Researcher: The target is a DUF7587 domain-containing protein from Sordariaceae.

Target sequence: MEPLVAPIIFNFVVPCWELPRYLYFVEHARSQTCRNNQGDFEAADLFTPLRGPMHLHQRISEHVNWAYRGPTSFISTFADDSHAMNWARQRQGPVTIHRIDTCELDDRYCWVFYASDFTQHCFESEFLFLHTIPGHAIVSTWTLGRSIRSGQRAWRPQGYY

Starting minibinder sequence: DPSVEYLRNKIIDAAAGDEENQEHYAEAMRILNELDSGKSTPEESEADAAALKEKVKDVNKPLLKFLVEMLLEVIAMKKAQ

Predicted starting complex, target first:
Amino acid sequence: MEPLVAPIIFNFVVPCWELPRYLYFVEHARSQTCRNNQGDFEAADLFTPLRGPMHLHQRISEHVNWAYRGPTSFISTFADDSHAMNWARQRQGPVTIHRIDTCELDDRYCWVFYASDFTQHCFESEFLFLHTIPGHAIVSTWTLGRSIRSGQRAWRPQGYY
Amino acid sequence: DPSVEYLRNKIIDAAAGDEENQEHYAEAMRILNELDSGKSTPEESEADAAALKEKVKDVNKPLLKFLVEMLLEVIAMKKAQ
Repeated sequence: MEPLVAPIIFNFVVPCWELPRYLYFVEHARSQTCRNNQGDFEAADLFTPLRGPMHLHQRISEHVNWAYRGPTSFISTFADDSHAMNWARQRQGPVTIHRIDTCELDDRYCWVFYASDFTQHCFESEFLFLHTIPGHAIVSTWTLGRSIRSGQRAWRPQGYY
Repeated sequence: DPSVEYLRNKIIDAAAGDEENQEHYAEAMRILNELDSGKSTPEESEADAAALKEKVKDVNKPLLKFLVEMLLEVIAMKKAQ
């Protein structure tokens, strides 16, 4: 019985204590992620095996490739909040930024890769969660809203009118 | 062999973006090509790749190190045949 993720893959994760303290996930209308009953975000593909370094490289390369339209096993996050916010402003439709406290992550159940370790064709601050972002690690959320009076877009804490 | 071709293309791509480590990309390419052509046995290729892994251990270029891991994987697949 072969595991979905081969043990060698875990040699390439960033240990949770080596991650930047905060990572930012930008949720927008075209995001492929879904939120499950536990509040976790799930990647579009939870089932394609990762059998070794070649598969890992292929899947990461597909994920960061803007021309690739298929589902992938990763969820992009960014360590640079200014970059995440600027990128979010460029998305059309409702946009939400989630701040992840990496001190709340558990290496046994949460695996994160630094995209630049595998490819030159990604953002320098980009970290990739395999399969899920645990909801309990999301400590802040902001929605990019538009003032009724002015029409200007402004960041608001979730639940703010 | 699709695995060999994939890795060859990724070594070429990575080498284009890293002027400082050309000798290591060339060595990875040589090992891969000699394995593919039968000029070296999988065991000889494994020894060469392990030596390359040791040479790049302290190089601050994670992509290069990961390419060497992919090379070891291709060699291991050839050994299993």

Modeller: Every structure, gain, loss and neutral result here is a computational estimate, not a measurement.

Researcher: What does Leu7→Pro do in the binder's first helix?

Modeller: The design is predicted to bind much worse than the starting sequence, which remains our reference. Leu7 only grazes the target's Met54, yet with proline there the binder cannot be placed reliably on the target. Proline lacks the backbone NH that a helix uses for hydrogen bonding, so a disturbed helix is a likelier cause than the loss of that faint contact.

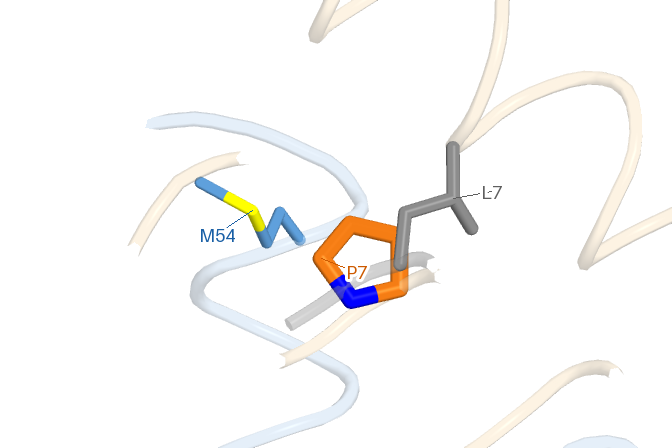
Binder substitution Leu7→Pro is shown with the old side chain in gray, the new one in orange and the target's Met54 in blue. Dashes in these pictures mark polar contacts in a single prediction; only those that persist from model to model count as bonds in the text.

Researcher: How about Pro62→Gly, in the binder's fourth helix?

Modeller: That brings a large predicted gain, and this design becomes the reference. Pro62 rests against the target's Asp117, whereas glycine hardly reaches it, so added contact is not the explanation. Removing the rigid ring may let this part of the helix settle more comfortably against the target.

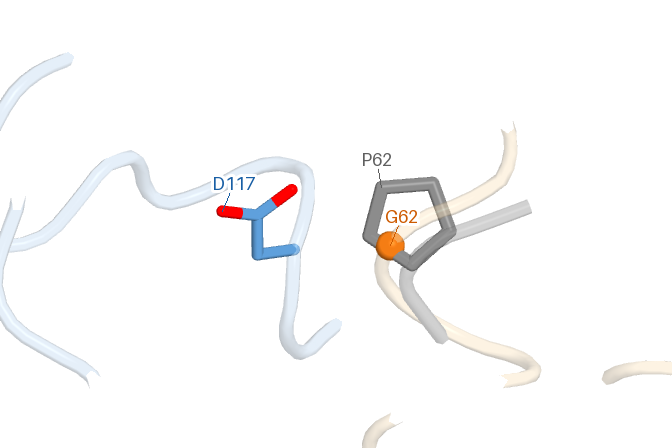
Binder substitution Pro62→Gly is shown beside the target's Asp117.

Researcher: With Gly62 in place, what follows from Ser3→Tyr in the first helix?

Modeller: Predicted binding is about the same, so the reference keeps serine. Both side chains lie against the target's Met54, while the binder's Glu73 stops packing against that methionine in the new design. The much larger aromatic ring finds no new partner.

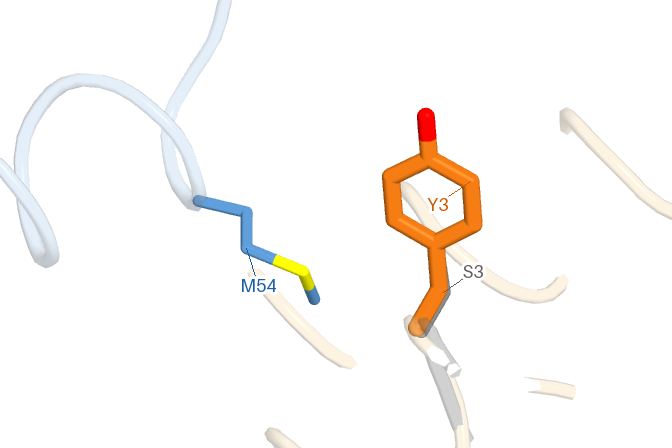
Binder substitution Ser3→Tyr appears with the target's Met54.

Researcher: And Leu63→Tyr, in the fourth helix?

Modeller: There is no clear change in predicted binding, and leucine stays. Leu63 contacts the target's Phe118. Tyrosine keeps that contact, extends to the target's His57, Asp117 and Gln120, and forms a hydrogen bond with His57. Meanwhile, the binder's Asp13 loses its hydrogen bonds to the target's Gln120 and His121. The new interactions may simply offset those given up.

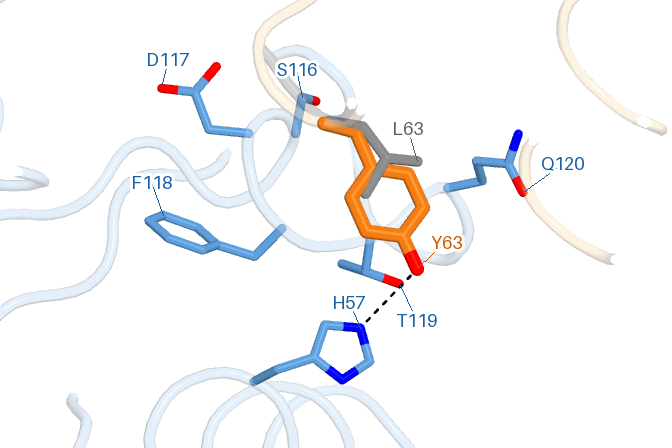
Binder substitution Leu63→Tyr is drawn with the target's His57 and Ser116 through Gln120.

Researcher: What happens with Lys10→Thr in the first helix?

Modeller: This design is predicted to bind much better and takes over as the reference, carrying both Thr10 and Gly62. Threonine sits against the target's His57, as lysine does. Elsewhere, the binder's Leu63 gains a hydrogen bond from its backbone to that of the target's Asp117, and the binder's Glu73 loses its packing against the target's Met54.

These shifts do not clearly account for so large an effect. One possibility is that a short, uncharged polar side chain fits beside the histidine better than a long, flexible, positive one.

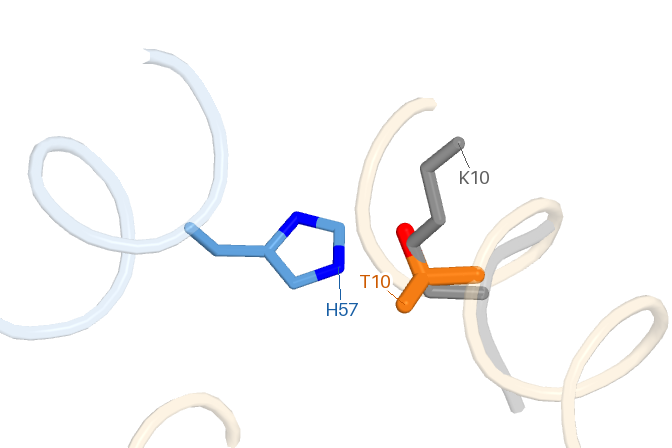
Binder substitution Lys10→Thr is shown next to the target's His57.

Researcher: How does Leu63→Glu compare with that reference?

Modeller: It is neutral for predicted binding and is not carried forward. Like leucine in this reference, glutamate lies against the target's Phe118 and Thr119 and shares a main-chain hydrogen bond with Asp117. That bond needs no particular side chain, and glutamate's methylene groups may supply enough of the packing.

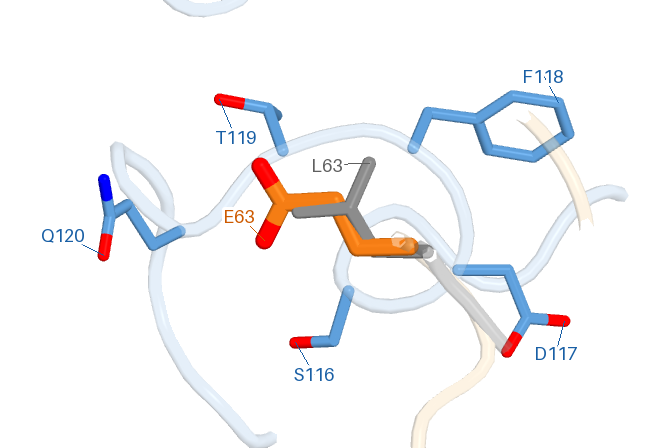
Binder substitution Leu63→Glu appears with target residues Ser116 through Gln120.

Researcher: What about Phe66→Leu, a turn further along the fourth helix?

Modeller: The result is a predicted loss, so Phe66 is retained. Its ring fits among the target's Phe12, Pro53, Leu56, His57 and Phe118, a largely hydrophobic patch. Leucine touches most of these but no longer reaches Leu56, and the binder's Asp13 also stops resting against the target's His121. Being hydrophobic is apparently not enough here: the patch seems to favor the reach and flat face of the aromatic ring.

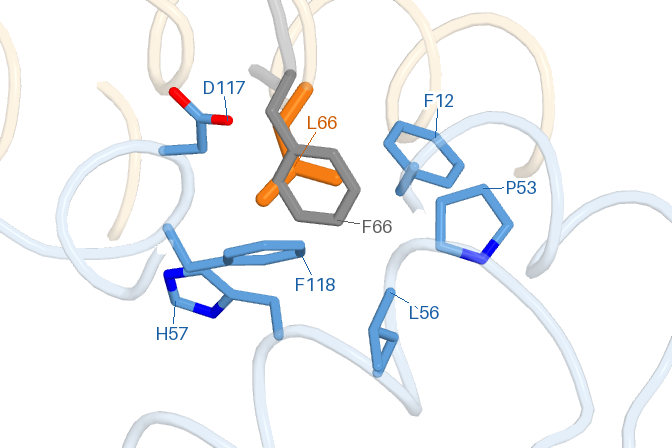
Binder substitution Phe66→Leu is shown among the target's Phe12, Pro53, Leu56, His57, Asp117 and Phe118.

Researcher: Back in the first helix, what does Gly17→Ser do?

Modeller: It leaves predicted binding essentially unchanged, and the reference keeps glycine. Either residue just brushes Gln120, in a loop of the target. The binder's Asp13 picks up a hydrogen bond to Gln120 but gives up its packing against the target's His121, an exchange with no evident net benefit.

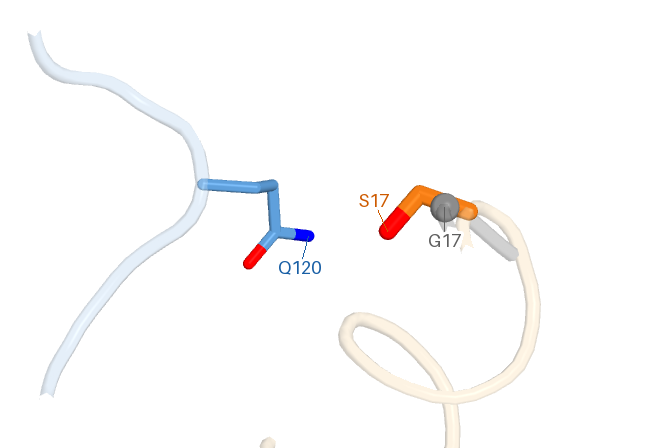
Binder substitution Gly17→Ser is drawn with the target's Gln120.

Researcher: How does the design with Leu63→Ala fare?

Modeller: It is predicted to bind about as well as the reference, which stands. Alanine still touches the target's Thr119, but loses both the contact with Phe118 and the main-chain hydrogen bond with Asp117. This suggests that neither interaction is essential, and it cautions against crediting that bond for the gain from Lys10→Thr.

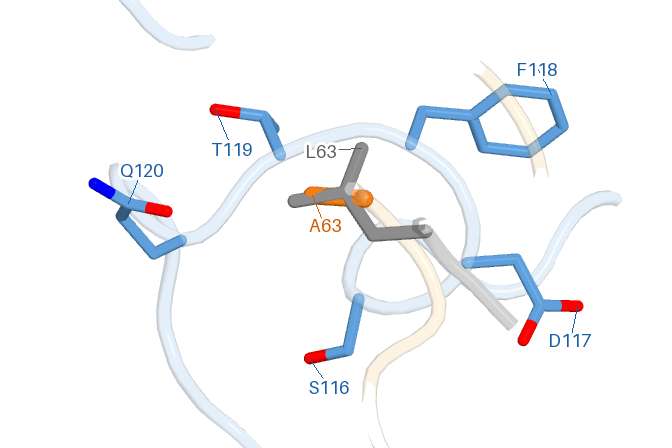
Binder substitution Leu63→Ala is shown with target residues Ser116 through Gln120.

Researcher: What is the effect of Glu73→Val in the fourth helix?

Modeller: A large predicted loss follows, so glutamate stays. Glu73 lies against the target's Gly52 and Pro53 and forms a hydrogen bond with the backbone of Met54, where a target helix begins. Exposed backbone NH groups at the start of a helix are good partners for a carboxylate. Valine's side chain cannot make that bond and touches only Pro53, which probably explains much of the loss. The bond between the binder's Leu63 and the target's Asp117 disappears too.

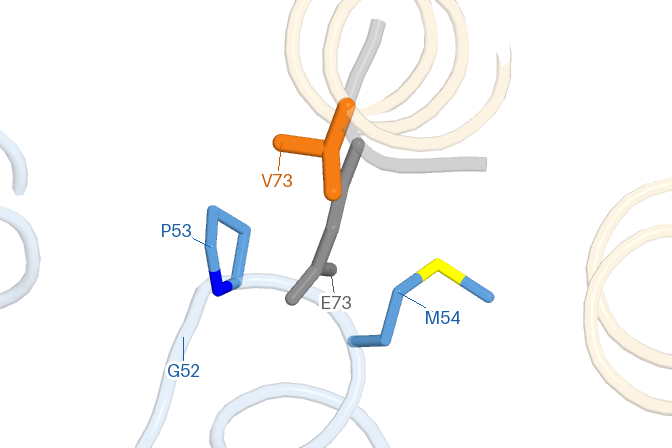
Binder substitution Glu73→Val appears beside the target's Gly52, Pro53 and Met54.

Researcher: And Ala14→Asn, in the first helix?

Modeller: Predicted binding holds level, and alanine is kept. Both residues make only glancing contact with the target's Gln120, so the new amide adds no steady interaction. The binder's Leu63 again loses its main-chain bond with the target's Asp117, another sign that this bond is dispensable.

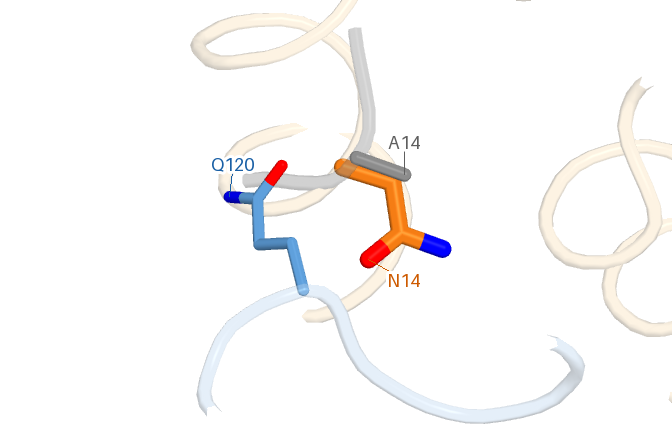
Binder substitution Ala14→Asn is shown near the target's Gln120.

Researcher: What does Thr10→Leu give?

Modeller: That design is predicted to bind worse, so Thr10 remains. Leucine still meets the target's His57, while the binder's Asp13 loses its packing against the target's His121. The same packing vanishes without penalty in Gly17→Ser, so the contacts leave the result unexplained. Since threonine outperforms both lysine and leucine, I would infer that this position suits something compact and polar.

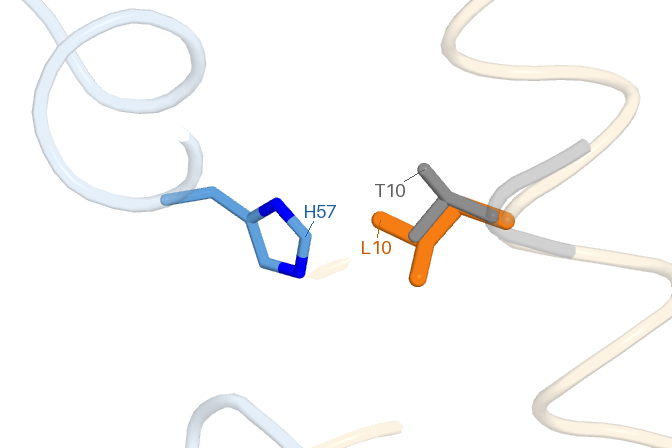
Binder substitution Thr10→Leu is drawn beside the target's His57.

Researcher: How about Asp58→Gly, in a loop of the binder?

Modeller: It makes no appreciable difference to predicted binding and is not adopted. Neither residue has a lasting contact with the target. The binder's Glu73 and Val74 both gain packing against the target's Met54, but that extra contact brings no evident advantage.

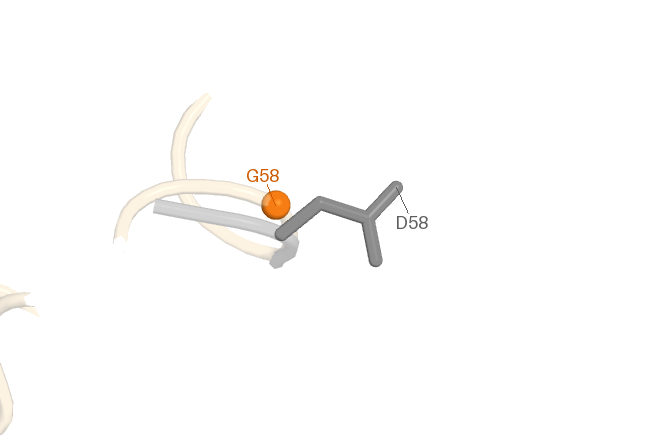
Binder substitution Asp58→Gly is shown with no target residue near enough to be drawn.

Researcher: What happens with Glu69→Lys in the fourth helix?

Modeller: The charge reversal produces a predicted loss, and the reference keeps glutamate. Both side chains lean against the target's Phe12, so the contacts offer no explanation. A positive charge may be less suited to these surroundings, although this substitution alone cannot separate charge from shape.

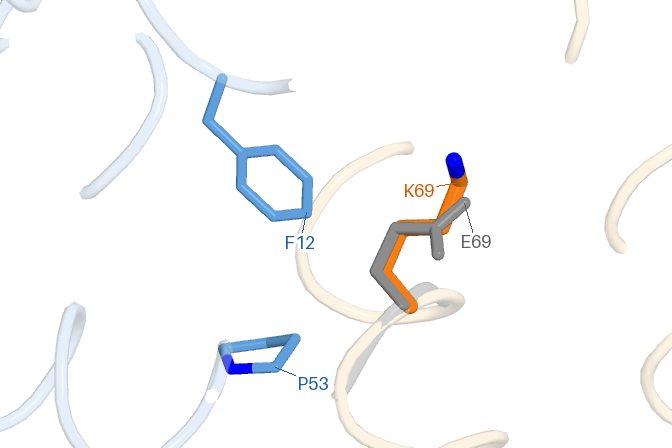
Binder substitution Glu69→Lys appears with the target's Phe12 and Pro53.

Researcher: Where does Leu63→Gln come out?

Modeller: It is on a par with the reference in predicted binding, so leucine stays. Glutamine preserves the contacts with the target's Phe118 and Thr119, along with the main-chain bond to Asp117. With tyrosine, glutamate and alanine also neutral, this position appears tolerant of size and polarity despite lying in the interface.

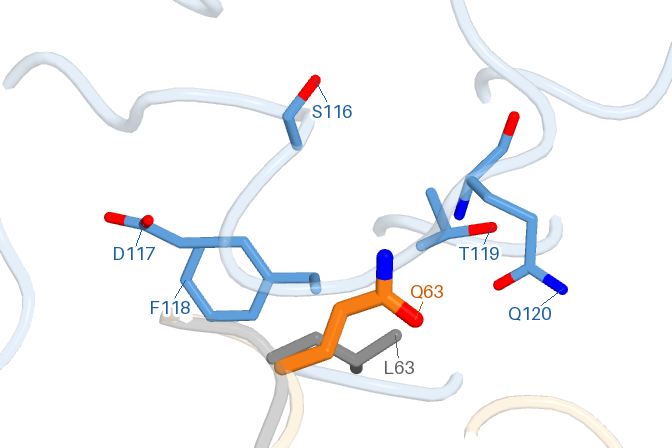
Binder substitution Leu63→Gln is drawn with target residues Ser116 through Gln120.

Researcher: What about Met70→Ser, in the same helix?

Modeller: The design is predicted to bind much worse, and Met70 is retained. Methionine spans the target's Pro53, Met54 and His57, whereas the serine design yields no trustworthy bound arrangement. A small polar side chain probably cannot cover the surface that the long nonpolar one buries.

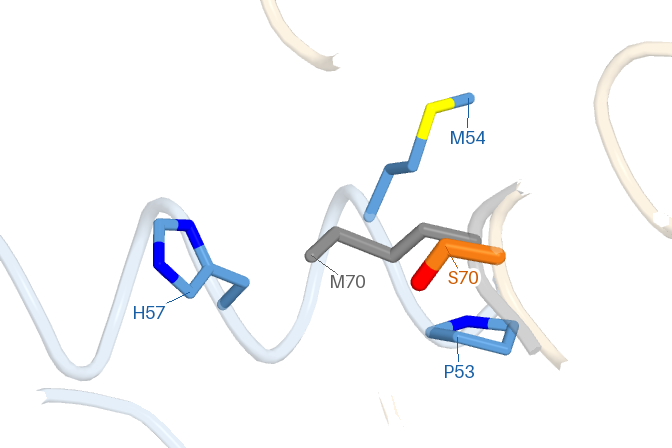
Binder substitution Met70→Ser is shown with the target's Pro53, Met54 and His57.

Researcher: And Asp13→Leu, in the first helix?

Modeller: It comes out as a predicted loss, leaving aspartate in place. Asp13 forms a hydrogen bond through its backbone to the target's Gln120, and both rests against and hydrogen-bonds to His121. Leucine only skims Gln120, although the backbone of the binder's Ala14 now bonds to that residue.

This target loop seems to prefer a polar partner. Leu63→Tyr also removes the Asp13 hydrogen bonds and is neutral, but there the aspartate remains and the tyrosine's new contacts may compensate.

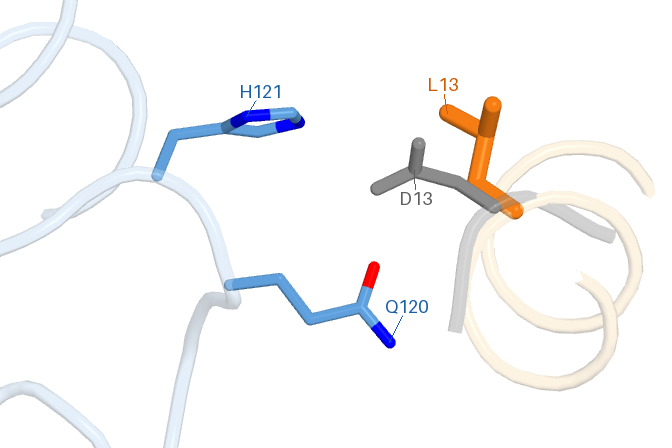
Binder substitution Asp13→Leu appears beside the target's Gln120 and His121.

Researcher: Which design is best overall?

Modeller: The one carrying Pro62→Gly and Lys10→Thr. It is predicted to bind much better than the starting design, and its interface is modelled with confidence.

Final sequence: DPSVEYLRNTIIDAAAGDEENQEHYAEAMRILNELDSGKSTPEESEADAAALKEKVKDVNKGLLKFLVEMLLEVIAMKKAQ

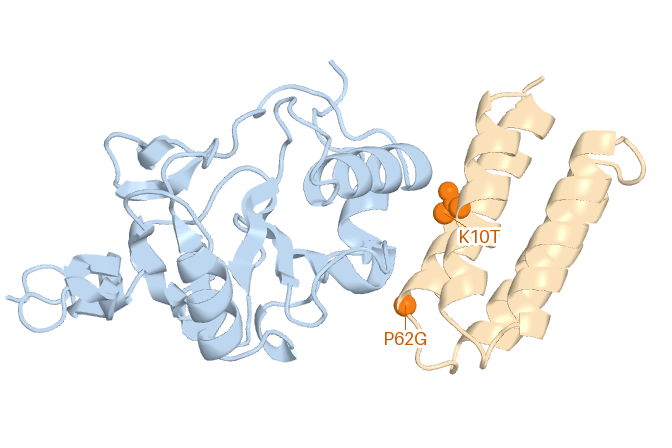
The whole final complex is shown with the target in pale blue, the binder in pale orange and the side chains that differ from the start as orange spheres.

Researcher: What does this target want from a binder?

Modeller: The predictions favor large nonpolar side chains on the binder's fourth helix: an aromatic Phe66 in the patch formed by the target's Phe12, Pro53, Leu56, His57 and Phe118, and a long Met70 across the target's Pro53, Met54 and His57. The binder's Tyr6 also contacts the target's Met54, His57 and Gln58 and hydrogen-bonds to His57, though no substitution tests its importance.

Around that core, they favor acidic binder residues: Glu73 bonding to the backbone of the target's Met54, Asp13 engaging the target's Gln120 and His121, and Glu69 beside the target's Phe12. The predicted gains come from smaller residues, a compact polar threonine at binder position 10 and glycine in place of proline at 62. Binder position 63 accepts varied side chains, and positions 3, 14, 17 and 58 each tolerate the one alternative tried.

The predictions argue against proline within the first helix at position 7, smaller side chains at 66 or 70, nonpolar replacements at 13 or 73, lysine at 69, and lysine or leucine at 10. Extra contacts alone are a poor guide to better predicted binding.